# Side-chain swaps in a minibinder against a ubiquitin-like protein

The target is a ubiquitin-like domain-containing protein from Micrococcales, or possibly one domain of it.

Target sequence: MPDRHIDISLEFNGQQLDLRVPTAVTLLRLSELIGTVLAQRGIRMPPRWRLRLKDKALALGDYDVIDDFPVGDGDVFQVVSAAD

Starting binder: SKEIEKAKKELRKLLEEFFKDEGIEVKSIEIVKKAKSASPSKYPMYLARVSLDFKKGAKLYGFPKSDFGKDPKISVYYFPQTGKILIVKDKKQ

All structures and outcomes here are computed predictions, not measurements.

## Step 1: L86W

The predicted effect of L86W is negative, so the starting design remains the reference. Binder Leu86, on the fourth strand, nestles among the target's Val21, Leu33, Ile34 and Val37. Tryptophan yields no reliable pose, probably because its rigid rings overfill this hydrophobic patch.

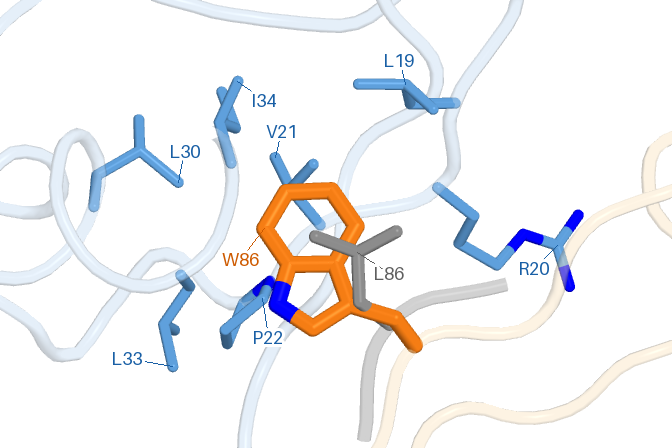
L86W overlaid on the reference pose, old side chain gray and new orange, with target residues including Val21, Leu33 and Ile34 in blue. Each close-up shows one of several predicted models, with close polar atoms joined by dashes; the discussion ignores those that don't recur across predictions.

## Step 2: D90N

D90N has a negative predicted effect. The binder's loop residue Asp90 forms a salt bridge with target Arg41. Asparagine offers a similar shape without the charge, and the binder's placement becomes uncertain, suggesting that the charge matters.

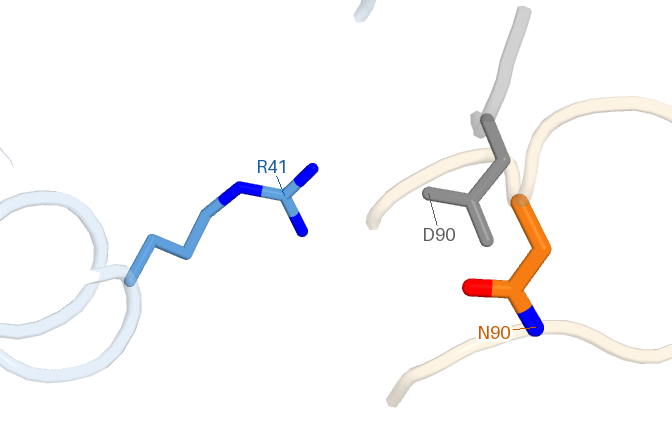
D90N beside target Arg41.

## Step 3: M45H + V88Y

For M45H + V88Y, the prediction is negative. On the binder's strands, Met45 rests against target Thr36 and Gln40, and Val88 against target Leu17 and Leu19. The variant has no dependable pose; either new ring could be a poor fit.

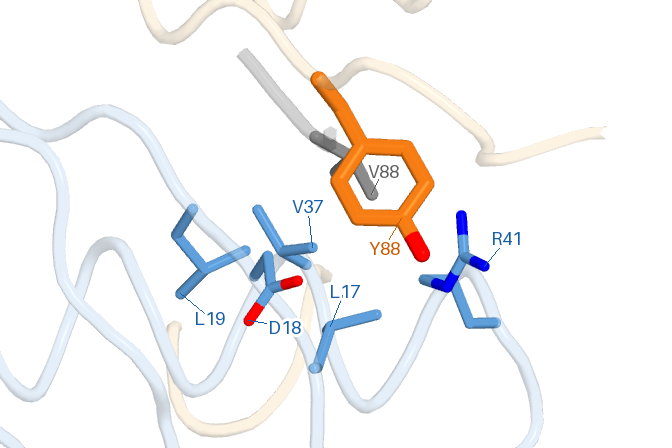
V88Y overlaid on the reference pose, near target Leu17 and Leu19.

## Step 4: A38S + Y43E

A38S + Y43E has a strongly positive predicted effect, and both loop swaps enter the reference. Binder Ser38 keeps alanine's backbone hydrogen bond to target Thr36, while Glu43 turns tyrosine's packing against target Arg29 into a salt bridge. Binder Ser39 and Val88 also gain contact with target Glu32 and Arg41, respectively. Charge pairing is a plausible cause, though the swaps are not tested separately.

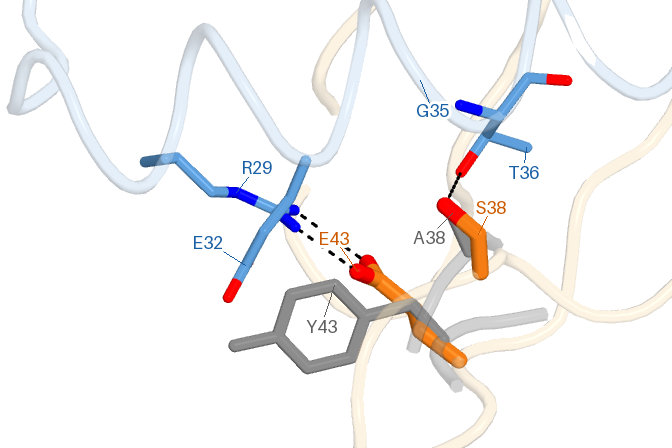
A38S + Y43E with target Arg29, Glu32 and Thr36.

## Step 5: E43R + I85Y

The predicted effect of E43R + I85Y is strongly negative. Arginine puts a like charge where binder Glu43 pairs with target Arg29, and tyrosine adds bulk at strand residue Ile85, whose backbone hydrogen-bonds to target His5. Repulsion seems likely, but with paired swaps and no trustworthy pose the cause stays open.

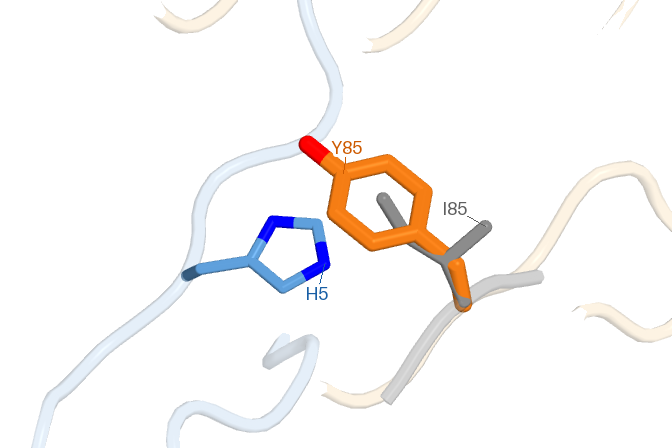
I85Y beside target His5.

## Step 6: S38D + Y77F

S38D + Y77F comes out strongly negative in the prediction. Binder Asp38 loses the backbone hydrogen bond to target Thr36 and only grazes that helix. On the binder's third strand, Phe77 retains tyrosine's packing against target Val37 and Gln40. This points toward the aspartate, although the missing hydroxyl may also matter.

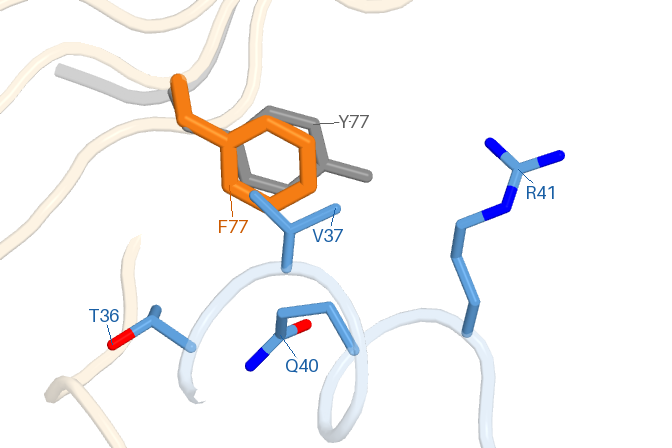
Y77F with target Val37, Gln40 and Arg41.

## Step 7: S37I + L86F

A large negative predicted effect follows S37I + L86F. Binder Ser37 normally lies against target Thr36, and Leu86 fills the hydrophobic patch. Both replacements are bulkier, and no convincing complex emerges. Crowding by phenylalanine would echo step 1, but isoleucine may contribute.

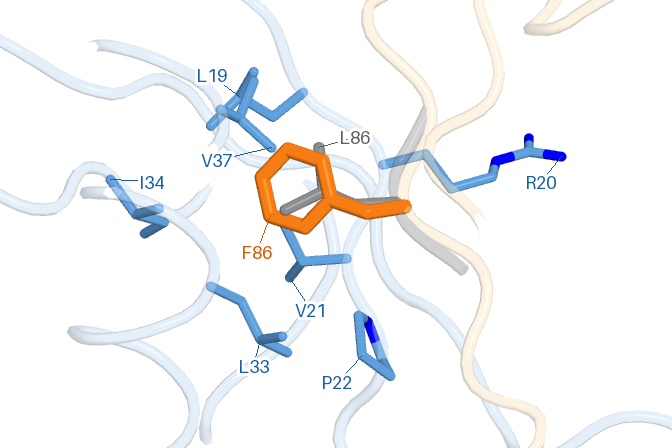
L86F among target Val21, Leu33, Ile34 and Val37.

## Step 8: K84E

With K84E the predicted effect is positive, and the swap joins the reference. On the binder's fourth strand, Lys84 pairs with target Asp3; Glu84 instead forms a salt bridge with target Arg29 and touches Leu33. A further acid near that arginine apparently outweighs the losses, which include binder Lys89's bridge to target Asp7.

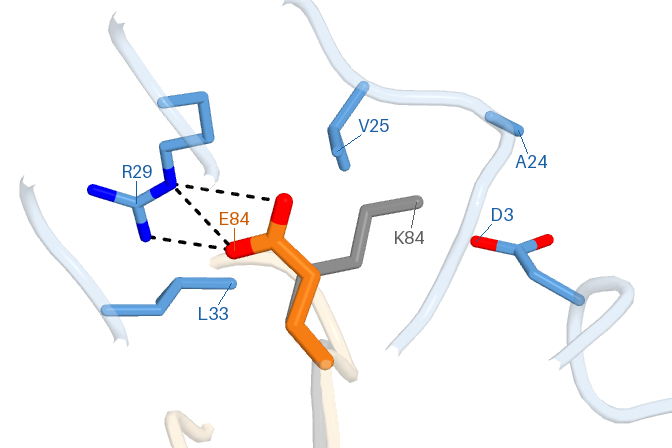
K84E with target Asp3, Arg29 and Leu33.

## Step 9: Y61G

Y61G gives a strongly positive predicted effect and is carried forward. The binder's loop residue Tyr61 leans on target Asp7 and Arg20, which glycine scarcely reaches. Meanwhile, binder Phe63 meets target Asp18, and binder Lys89 regains its bridge to target Asp7 and hydrogen-bonds to the backbone of target Leu19. Removing the ring may give these neighbours room to settle.

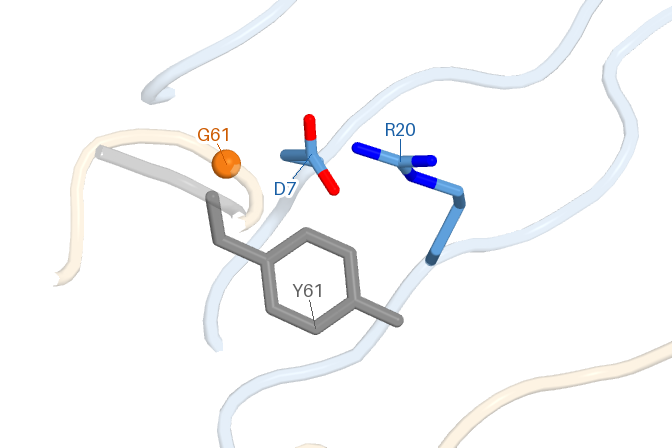
Y61G near target Asp7 and Arg20.

## Step 10: V88Q

The prediction for V88Q is strongly negative. Binder Val88 sits against target Leu19, whereas glutamine finds no lasting partner. The binder shifts, and its Glu22 loses a salt bridge to target Arg20. A compact nonpolar side chain here seems to help hold the strand in place.

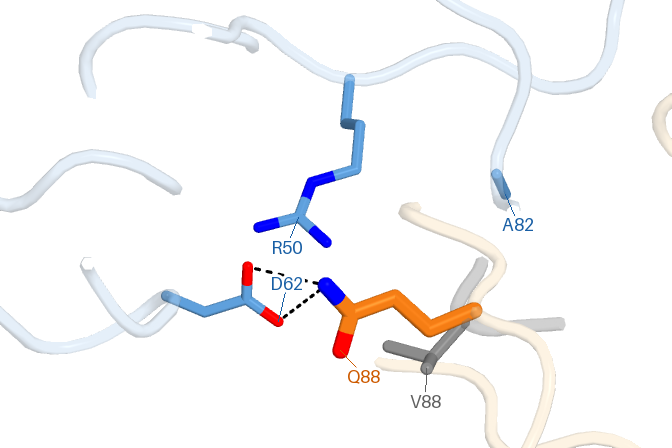
V88Q with the old binder overlaid on the new pose, near target Arg50, Asp62 and Ala82.

## Step 11: F18W

F18W is about neutral in predicted effect, and the reference stands. In the binder's first helix, Phe18 contacts target Pro2, His5 and Arg20. Tryptophan extends to target Val21 and Pro22 and adds backbone hydrogen bonds, but binder Ile85 loses its bond to target His5. Gains and losses appear to cancel.

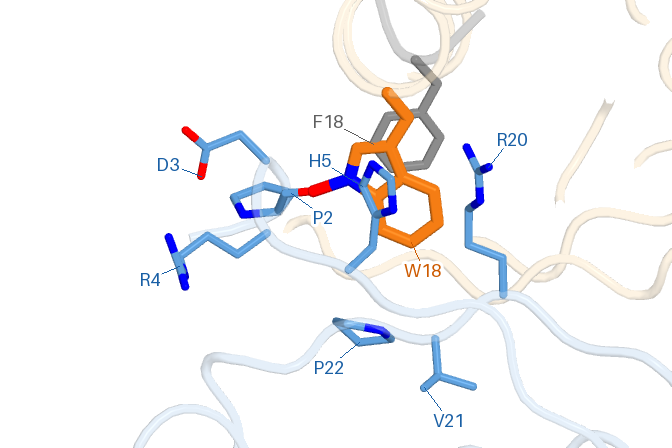
F18W with target His5, Arg20, Val21 and Pro22.

## Step 12: E84Q

E84Q leaves the prediction essentially unchanged and is not kept. Binder Gln84 replaces the salt bridge to target Arg29 with a hydrogen bond, and binder Thr82 also bonds to that arginine. A neutral polar partner seems sufficient here, at least while binder Glu43 supplies a charge.

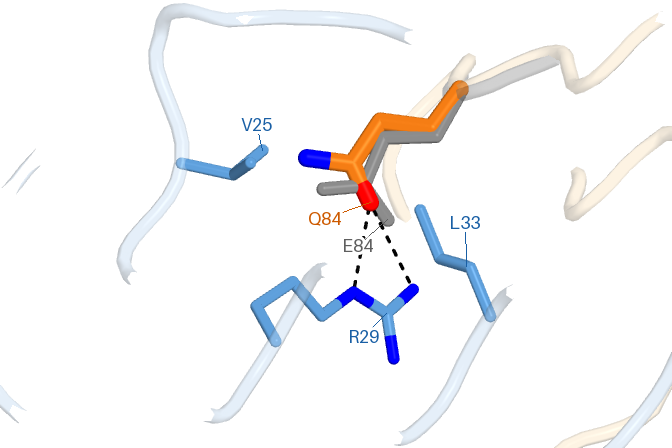
E84Q with target Val25, Arg29 and Leu33.

## Step 13: S38N + L86D

For S38N + L86D, the predicted effect is strongly negative. Binder Ser38 hydrogen-bonds to target Thr36 and Leu86 occupies the hydrophobic patch, but the variant cannot be placed reliably. Burying aspartate among nonpolar residues is probably costly, and asparagine may also disturb the loop.

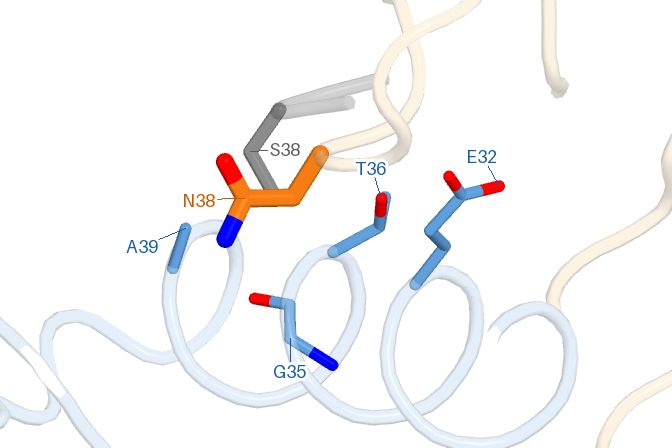
S38N overlaid on the reference pose, near target Gly35 and Thr36.

## Step 14: K89F

The predicted effect of K89F is roughly neutral, so lysine stays. Phenylalanine gives up this binder loop's salt bridge to target Asp7 but lies against target Leu19 and Arg20. The main-chain hydrogen bond with target Asp18 survives, which may explain the tolerance.

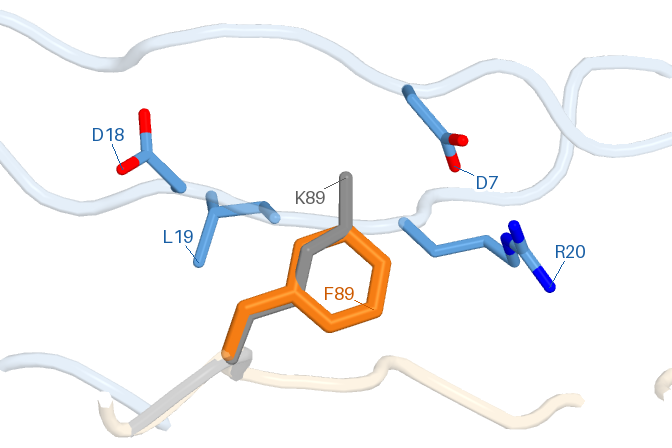
K89F with target Asp7, Asp18, Leu19 and Arg20.

## Step 15: L86M

L86M makes little predicted difference and is not adopted. Binder Met86 keeps contact with target Val21, Leu33, Ile34 and Val37, trading Leu19 for Pro22. Its flexible nonpolar chain presumably adapts where tryptophan cannot.

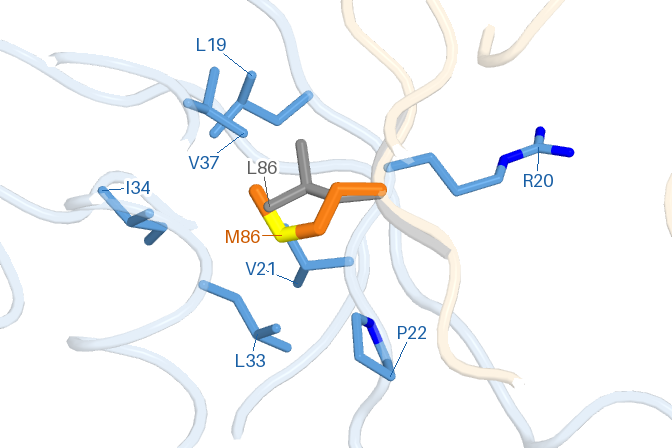
L86M among target Val21, Pro22, Leu33 and Val37.

## Step 16: S37L + F63R

S37L + F63R has a negative predicted effect. In the binder's loops, Arg63 turns packing against target Asp18 into a salt bridge, and Leu37 still touches target Thr36. However, binder Met45 and Phe79 lose contact with that threonine, and Ser38 loses its bond to the threonine's backbone. Leucine may push these neighbours away, though its role is not isolated.

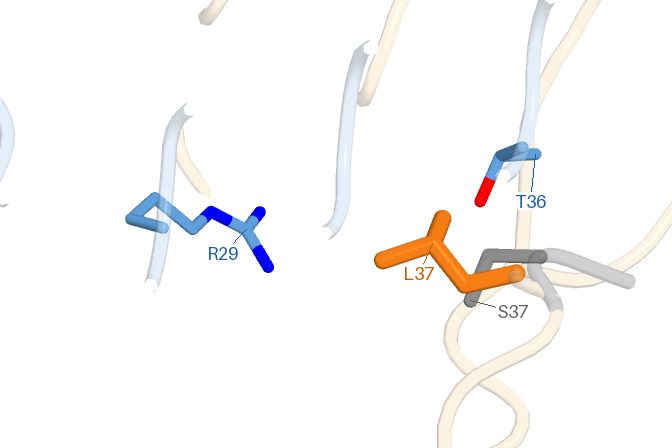
S37L near target Arg29 and Thr36.

## Step 17: Y77Q

Y77Q is strongly negative in predicted effect. Binder Tyr77 covers Val37 and Gln40 on the target's helix, and with glutamine no clear binding arrangement emerges. The broad aromatic surface probably provides packing that a flexible amide cannot.

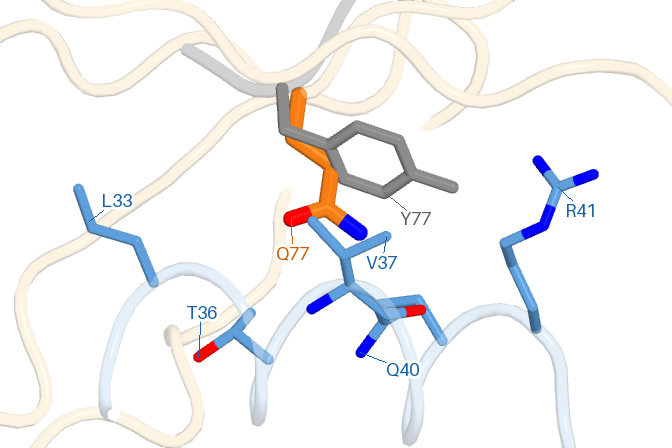
Y77Q overlaid on the reference pose, near target Val37 and Gln40.

## Step 18: S39R

The prediction turns sharply negative with S39R. Binder Ser39 sits against target Glu32, so arginine might seem a natural partner, yet the pose becomes unreliable. The contacts do not settle why; bulk or repulsion from nearby target Arg29 could be responsible.

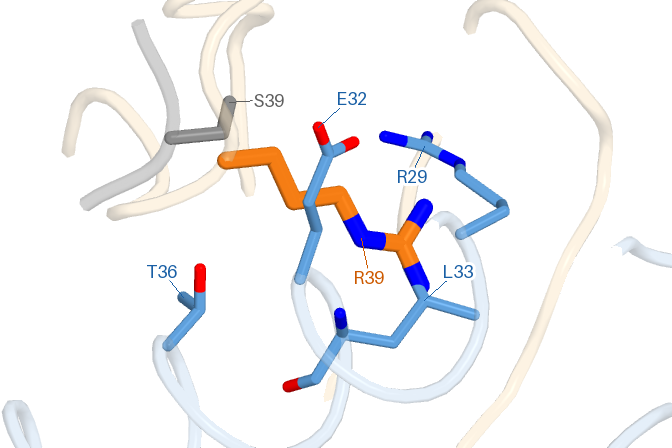
S39R overlaid on the reference pose, near target Arg29 and Glu32.

## Step 19: Y77G + V88Y

Y77G + V88Y has a large negative predicted effect. Glycine removes the binder's ring from target Val37 and Gln40, while tyrosine adds bulk beside target Leu19. No credible pose results, and either swap could account for that.

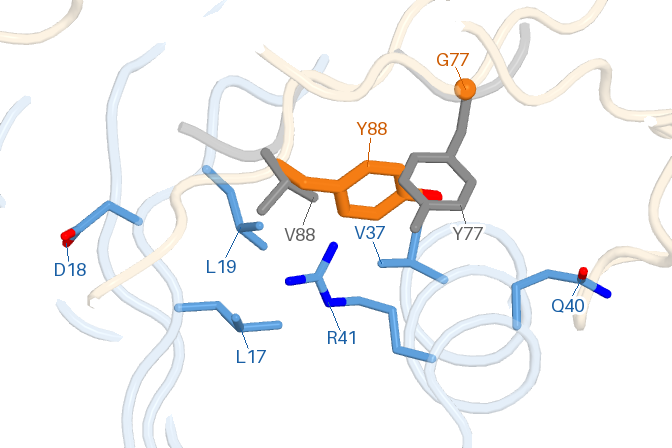
Y77G + V88Y overlaid on the reference pose, near target Leu19, Val37 and Gln40.

## The resulting design: A38S + Y43E + Y61G + K84E

The best design is the reference from step 9. Relative to the start, the predicted effect of its swaps is strongly positive, and its interface is modelled with confidence.

Final binder: SKEIEKAKKELRKLLEEFFKDEGIEVKSIEIVKKAKSSSPSKEPMYLARVSLDFKKGAKLGGFPKSDFGKDPKISVYYFPQTGEILIVKDKKQ

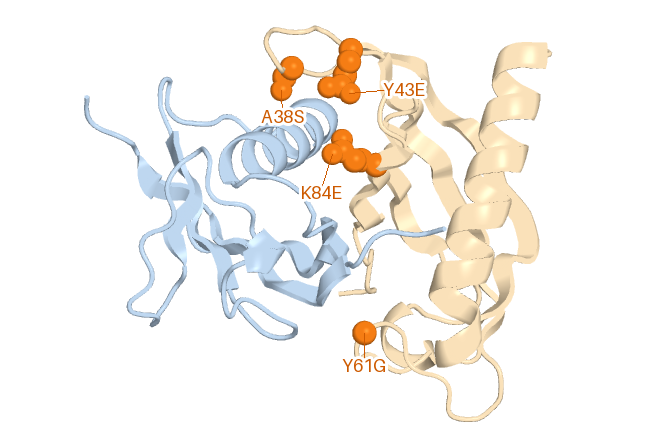
The final complex, target pale blue and binder pale orange, with side chains that differ from the start as orange spheres.

## What this target wants from a binder

The predictions favor a binder whose Ile87 and Lys89 pair backbone to backbone with target Arg20 and Asp18, supported by well-fitted nonpolar side chains. That means leucine or methionine at binder position 86 for the hydrophobic patch, valine at 88 against target Leu19, and tyrosine at 77 over target Val37 and Gln40.

Around this core, they favor partners for the target's arginines: binder Asp90 for Arg41, and binder Glu43 with glutamate or glutamine at 84 for Arg29. Serines at binder positions 37 to 39 suit the target's helix, and glycine beats tyrosine at 61. Binder position 18 tolerates tryptophan and 89 phenylalanine, without predicted gain.

Single swaps in the binder argue against tryptophan at 86, glutamine at 77 or 88, arginine at 39 and asparagine at 90. Paired swaps warn, less certainly, against larger residues at 37 or 38, arginine at 43, phenylalanine or aspartate at 86, and tyrosine at 88.